Student: The target is ribosomal protein L6 from Ochrophyta, possibly just one domain of it: MSKIGKKPIKIVTNTKIEVDQNCNQIKIEGKHGSLSKTFLKIVSFKIESNELIVSLNESTKFGRSYYGLVRNLIQNMVTGVSTQFSKSLIAEGVGYKFQVDNGFLILNIGFTHPIKLEIPKELAVKLVSSTKILITGISKEYVGLYASKIRAFRPPEPYKGKGIMYENEIIRRKAGKTGR

The starting minibinder is: PMSFDEFEELLLRKLERVYQEYQRKKDDDKMDEDAEDRFQSEFLKLISKLENPDDLYFMFQFLR

Predicted starting complex, target first:
């Protein structure tokens, strides 16, 4: 018998998990909101002693792969509602800056006109400085995709390092040939 | 344009469809070993996409 279905998911303080066994739905509520998701009955759920137990109902390759996915998705849901996910973006370049105005993110990144992006209601954008923003949200994927969309307007270039980059992004710069 | 939640739900529905068709063929006793391997391969490809969605969603939005 497979042993992969036995590791419980701990319920974080101030997080409530509800199981609907009829539709195999998990609802997770926390400090920052709630998320819910319905899963195939390849797995089943129960709550014991402040832990969510995910049990595998079949020991097939289908079951084992799905179990791993389910654990990852639920772990991300718990983290998202309790502490949130975040990404920071940095703008490098003369005159490059971020502004946040009334639900919009404004990018001054070398185009003729500033780029104005709507901030999704699922996300929050904080202006840490004129060149740094912090994007937060309960969905790891949504935070990542919005950050990626912003970066794509001006990805960092290899010579001067101008552009929009993730805070911890390592940019391989090509030195111009000993050009001063 | 499709939101990430809509994209993820699309992939989850496709995962469900693959599994349901597998179960139907297995219940009808029409499953051979090659067919089972094809269902498992498709299922695993969908799992991989769901585990690493960031680049895939971005590509989906731009590929249309």
């Amino acid at each position: 018998m497979s042993k992969i279905g036995k590791k419980p998911i701990k319920i974080v303080t101030n997080t409530k998990i509800e199981v609907d066994q009829n539709c195999n739905q998990i609802k997770i509520e926390g400090k920052h909101g709630s998320l819910s998701k319905t899963f195939l009955k390849i797995v089943s759920f129960k709550i014991e002693s402040n832990e969510l137990i995910v049990s595998l109902n079949e020991s097939t390759k289908f079951g084992r792969s799905y179990y791993g996915l389910v654990r990852n998705l639920i772990q991300n849901m718990v983290t998202g509602v309790s502490t949130q996910f975040s990404k920071s973006l940095i703008a490098e370049g003369v005159g490059y800056k971020f502004q946040v105005d009334n639900g919009f993110l404004i990018l001054n990144i070398g185009f003729t006109h500033p780029i104005k992006l709507e901030i999704p209601k699922e996300l929050a954008v904080k202006l840490v400085s004129s060149t740094k923003i912090l994007i937060t949200g309960i969905s790891k994927e949504y935070v990542g995709l919005y950050a990626s969309k912003i970066r794509a307007f001006r990805p960092p270039e290899p010579y001067k390092g101008k552009g929009i980059m993730y805070e911890n992004e390592i940019i391989r710069r090509k030195a111009g040939k000993t050009g001063r | 344009p499709m939101s990430f939640d809509e994209f993820e739900e699309l992939l989850l529905r496709k995962l469900e469809r693959v599994y349901q068709e597998y179960q139907r063929k297995k219940d009808d006793d029409k499953m051979d070993e090659d067919a089972e391997d094809r269902f498992q391969s498709e299922f695993l490809k969908l799992i991989s996409k769901l585990e690493n969605p960031d680049d895939l969603y971005f590509m989906f939005q731009f590929l249309r």

Tutor: Every structure and change in binding here is a computer prediction, not a measurement.

Student: The first design combines F4D, L12F, Y22F and F58L. The binder's F4 rests against target E141 and Y22 against target F62, while L12 grazes target K37 and F58 has no steady partner. Where does it stand relative to the starting sequence?

Tutor: Far behind in predicted binding, with no reliable pose. F4D puts a negative charge beside the target's acidic E141, a plausible problem, though any of the mutations could contribute.

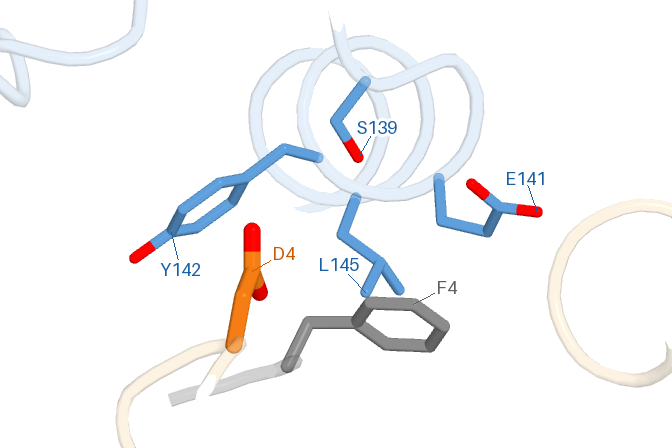
F4D near target E141, Y142 and L145, with the old side chain gray, the new one orange and target residues blue. Each close-up shows one of several predicted models, with close polar atoms joined by dashes; the text counts only contacts that most of the models share.

Student: Next are L15V, Y22V and Y57M. L15 lies against target Y66, Y22 against F62, and Y57 brushes L145. Would ordering this give me a better binder?

Tutor: No, a much worse one is predicted, with no dependable placement on the target. The short valines may fail to reach the target's aromatic rings.

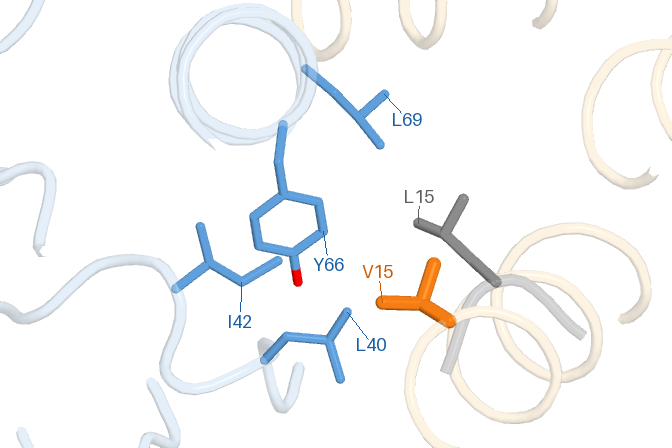
L15V with target L40, I42, Y66 and L69.

Student: E8 forms a salt bridge with target K37 but sits near acidic E141. Y19 contacts target L40, I42, E58 and F62, and hydrogen-bonds to E58. Would you expect E8I with Y19L to loosen the hold?

Tutor: Yes, greatly, and the modelled pose becomes uncertain. Giving up the salt bridge, the ring and its hydroxyl probably outweighs any relief from charge repulsion.

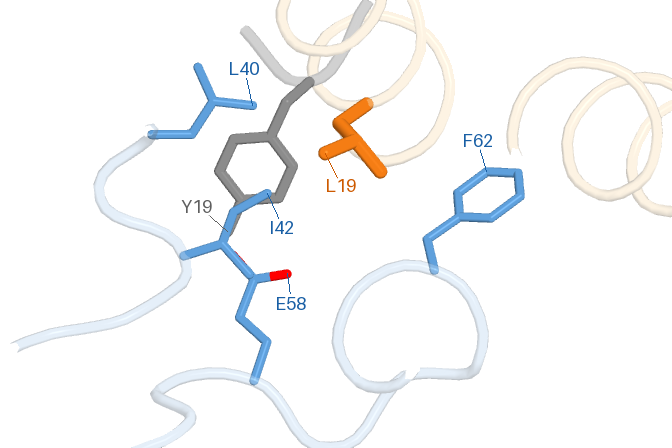
Y19L with target L40, I42, E58 and F62.

Student: How does E16V, L44I and Q61L compare? E16 leans on target L40, L44 skims target S65, and Q61 makes no steady contact.

Tutor: It falls far behind in the predictions, without a convincing pose. Valine may cover L40 less well than glutamate's longer chain, but the mutations can't be separated.

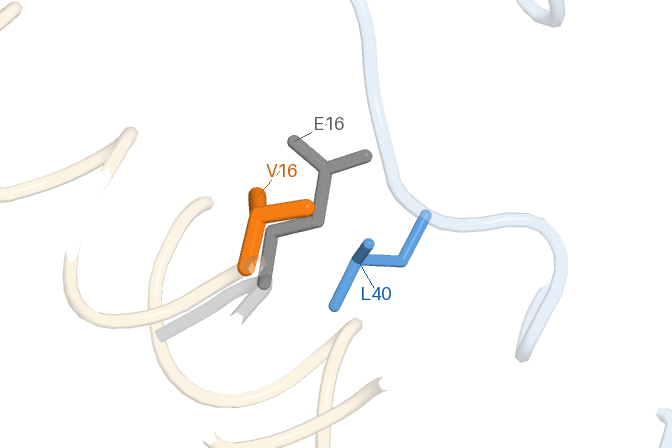
E16V beside target L40.

Student: Is Y19N, Q40E and Y57E worth ordering? Y19 spans the target patch from L40 to F62, Q40 touches F62, and Y57 brushes L145.

Tutor: No, it is predicted to bind far worse, and no pose is trustworthy. Losing rings and adding charges beside oily target residues probably suits this surface poorly.

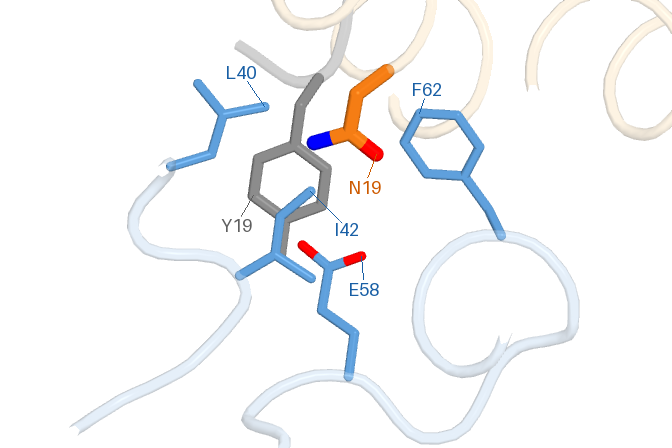
Y19N with target L40, I42, E58 and F62.

Student: Neither S41 in the binder's second helix nor D54 in its third has a steady target contact. Would S41D with D54L loosen the hold?

Tutor: No, it is predicted to tighten it, so this becomes the parent sequence. D41 still has no partner, but L54 settles against target E141 and L145. Replacing an acid near E141 with a leucine that can cover L145 is the likely benefit, though it isn't tested alone.

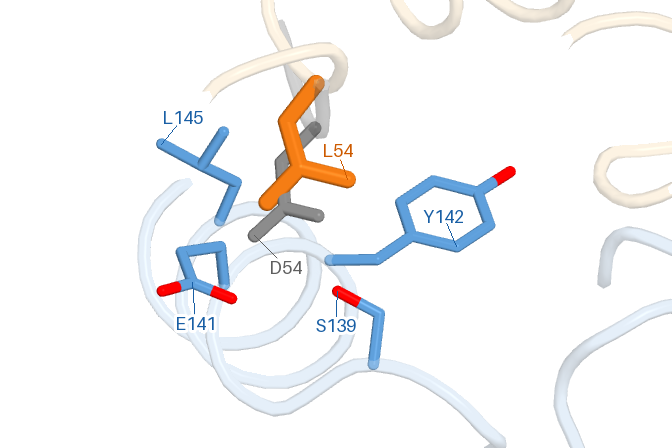
D54L with target S139, E141, Y142 and L145.

Student: Where does E9I with L63A stand against that parent sequence? Neither original residue steadily touches the target.

Tutor: Behind it in predicted binding. The new residues make no steady contact either, and L54 loses its contact with target E141. The effect may be indirect, perhaps through the binder's own packing.

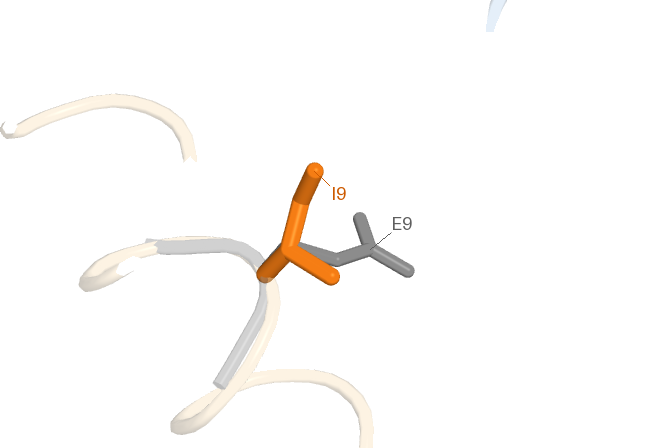
E9I, with no target residue close enough to draw.

Student: Would ordering S3T with I47V get me a better binder? S3 has no steady partner, and I47 sits against S65, Y66 and L69 on a target helix.

Tutor: No, an equivalent one by prediction, so the parent sequence stays. T3 grazes target Y142, V47 keeps S65 and L69 but loses Y66, and binder E51 picks up L69. The smaller side chain seems tolerated.

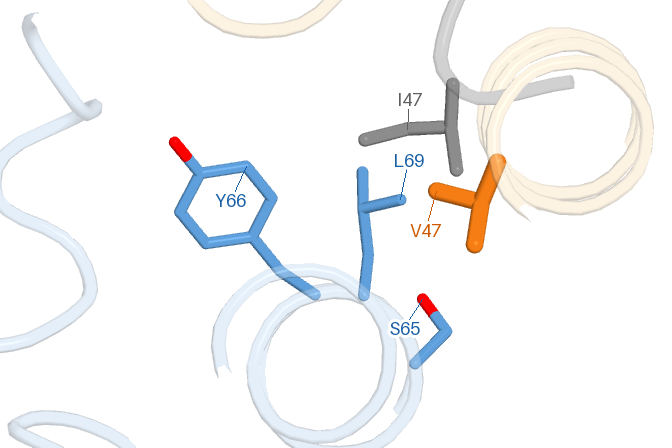
I47V with target S65, Y66 and L69.

Student: Would E9Y, L12Q and E16M weaken the grip? E9 has no steady contact, L12 grazes target K37, and E16 leans on target L40.

Tutor: Yes, the modelled grip weakens. Y9 finds no partner, Q12 brushes target T38 and L40, and M16 keeps L40, which binder L15 also reaches. These contacts don't explain the decline.

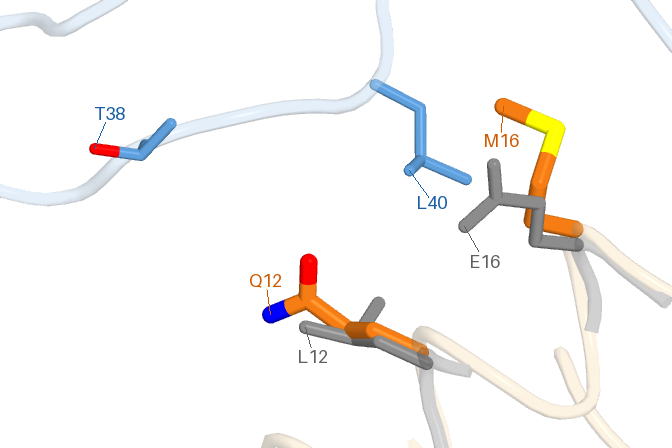
L12Q and E16M with target T38 and L40.

Student: How does K25R, F43M, L44I and I47V compare? K25 has no steady partner, F43 meets target F62 and Y66, L44 skims S65, and I47 contacts S65, Y66 and L69.

Tutor: It comes out ahead in predicted binding and becomes the parent sequence. R25 stays unpartnered. On the target, M43 touches F62, I44 meets K61 and F62, and V47 reaches F62, S65, Y66 and L69. Binder L15 gains L40 and F62. Binder Q40 trades its packing on K61 and F62 for a hydrogen bond to the F62 backbone, while Y22 leaves that ring. I infer a better collective fit around F62, with no single mutation earning the credit.

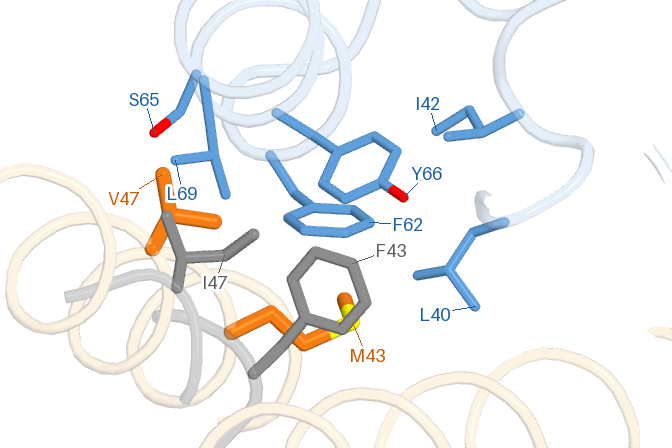
I47V and F43M with target L40, F62, S65, Y66 and L69.

Student: Should I order E16S, K26D, I44L and L54Y? On the target, E16 touches L40, K26 grazes E58, I44 meets K61 and F62, and L54 now lies against G144 and L145.

Tutor: No, expect a far worse binder, with no reliable pose. Tyrosine may be too bulky against the helix at G144, D26 could repel E58, and both other mutations alter existing packing.

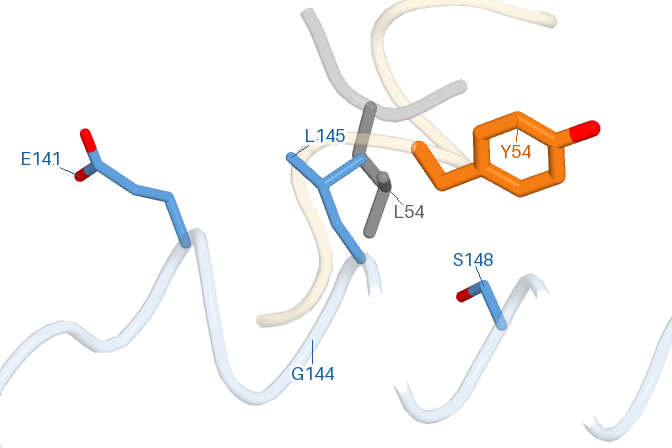
L54Y with target E141, G144, L145 and S148.

Student: Would D5A, Y19F, E51R and Q61L loosen the hold? In this parent sequence, D5 rests on target Y142, Y19 on L40, I42 and F62, and E51 on L69. Q61 has no steady partner.

Tutor: Yes, the predicted hold is much looser. F19 keeps the same partners, R51 touches target G68 and L69, L61 stays unpartnered, and binder E9 gains a salt bridge to target K37. However, A5 leaves Y142 and only grazes target E122, while binder F4 loses E141. The start of the first helix may be coming unseated.

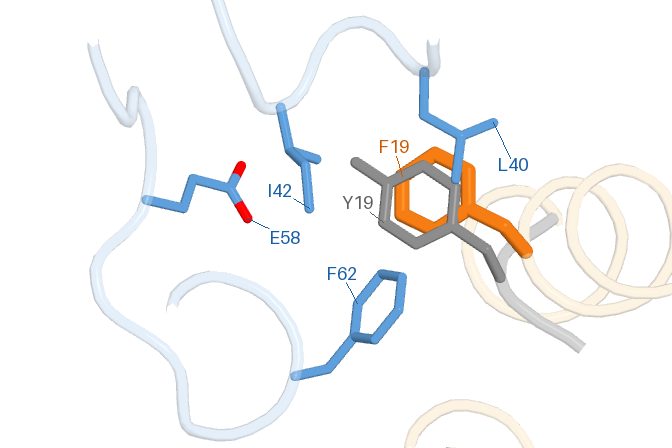
Y19F with target L40, I42, E58 and F62.

Student: Where does D5A with just E16V stand? The original residues touch target Y142 and L40, respectively.

Tutor: Far behind in predicted binding. A5 has no steady contact and V16 only brushes L40, although binder D41 gains a salt bridge to target K61. Both mutations also appear in other poor designs, so either could be responsible, possibly by weakening the first helix's contacts.

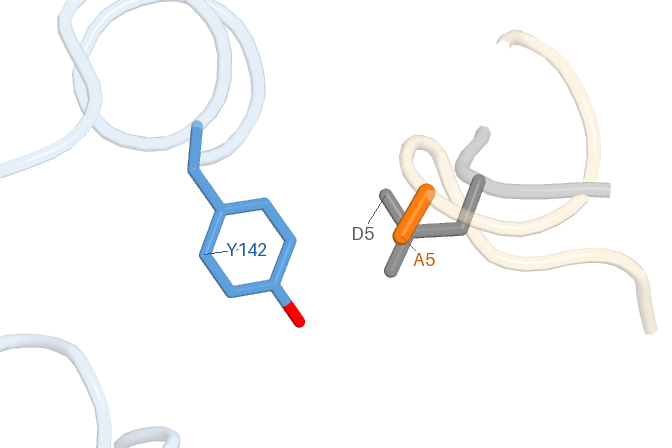
D5A beside target Y142.

Student: Would ordering R13E, Y19H and L56A give me a better binder? Y19 contacts target L40, I42 and F62, and the others have no steady partners.

Tutor: Yes, a better one is predicted, and it becomes the parent sequence. E13 and A56 remain unpartnered. H19 keeps F62 and hydrogen-bonds to target E58, as tyrosine did at the start. Binder P53 gains target E141 and F58 gains S148, while F4 loses Y142. Histidine offers both a ring and a hydrogen-bond donor, which leucine, asparagine and phenylalanine don't combine. That may help, though its contribution isn't isolated.

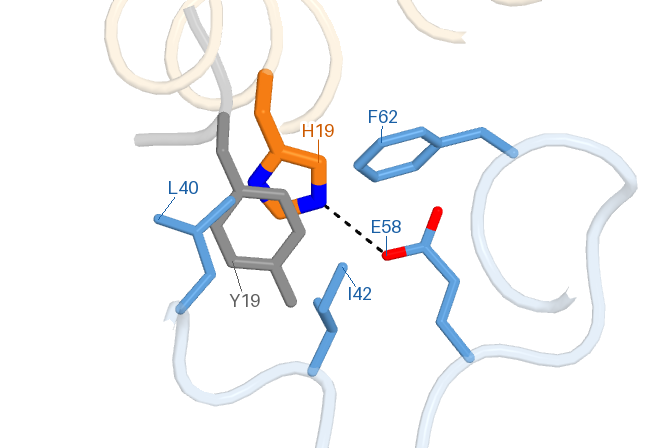
Y19H with target L40, I42, E58 and F62.

Student: F4 now lies against target E141 and L145, and E51 against L69. Would you expect F4L with E51K to loosen the hold?

Tutor: Yes, it loosens in the prediction. K51 keeps L69 and hydrogen-bonds to the backbone of target S65, and binder H19 gains L40. But L4 loses L145, and binder E8 sits close to the like-charged E141. Lost packing and repulsion may outweigh the gains.

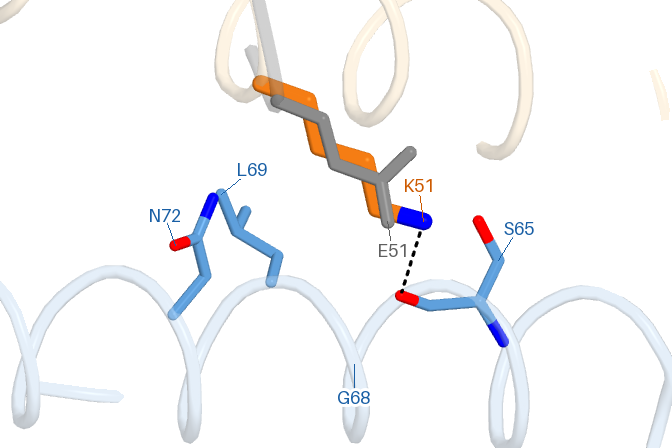
E51K with target S65, G68, L69 and N72.

Student: How does D5Y, Y22K, I44W and L54W compare? On the target, D5 grazes Y142, Y22 skims E58 and T60, I44 meets K61 and F62, and L54 contacts E141, G144 and L145.

Tutor: It is predicted to be far behind, with no dependable pose. Tryptophan may overcrowd sites that smaller aliphatic residues already fill, consistent with the design carrying L54Y.

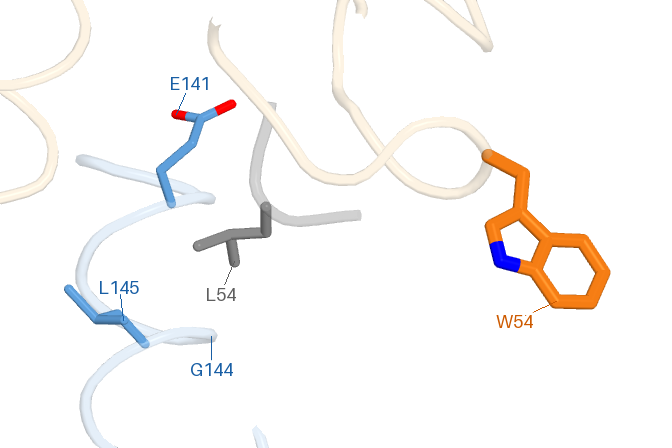
L54W with target E141, G144 and L145.

Student: Which design is best overall?

Tutor: The one carrying R13E, Y19H, K25R, S41D, F43M, L44I, I47V, D54L and L56A. Its interface is modelled with confidence, and its predicted binding is far better than the start's: PMSFDEFEELLLEKLERVHQEYQRRKDDDKMDEDAEDRFQDEMIKLVSKLENPLDAYFMFQFLR

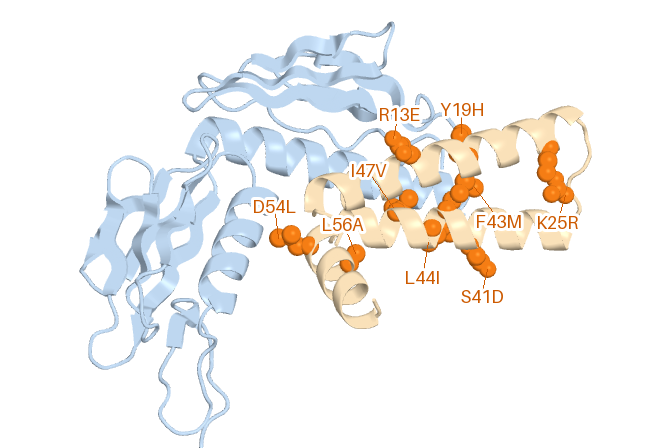
The final complex, with the target pale blue, the binder pale orange and the side chains that differ from the start as orange spheres.

Student: What does this target want from a binder?

Tutor: The predictions favor covering two patches. Around target F62, Y66 and L69, they favor moderately sized hydrophobic side chains: binder L15, M43, I44, V47 and L50, with E51 also against L69. Polar groups complete this patch, with Q40 bonding to the F62 backbone and a donor-bearing ring, H19, reaching target E58. Binder E16 helps cover target L40.

Around target E141, G144 and L145, they favor leucine at binder position 54 and phenylalanine at 4, supported by P53, Y57 and F58.

They argue against acids near target E141, bulky rings at binder positions 44 and 54, and replacing binder D5 or E16. Since every design changes several residues, these preferences are inferences from combinations, and a new salt bridge or hydrogen bond does not by itself ensure better predicted binding.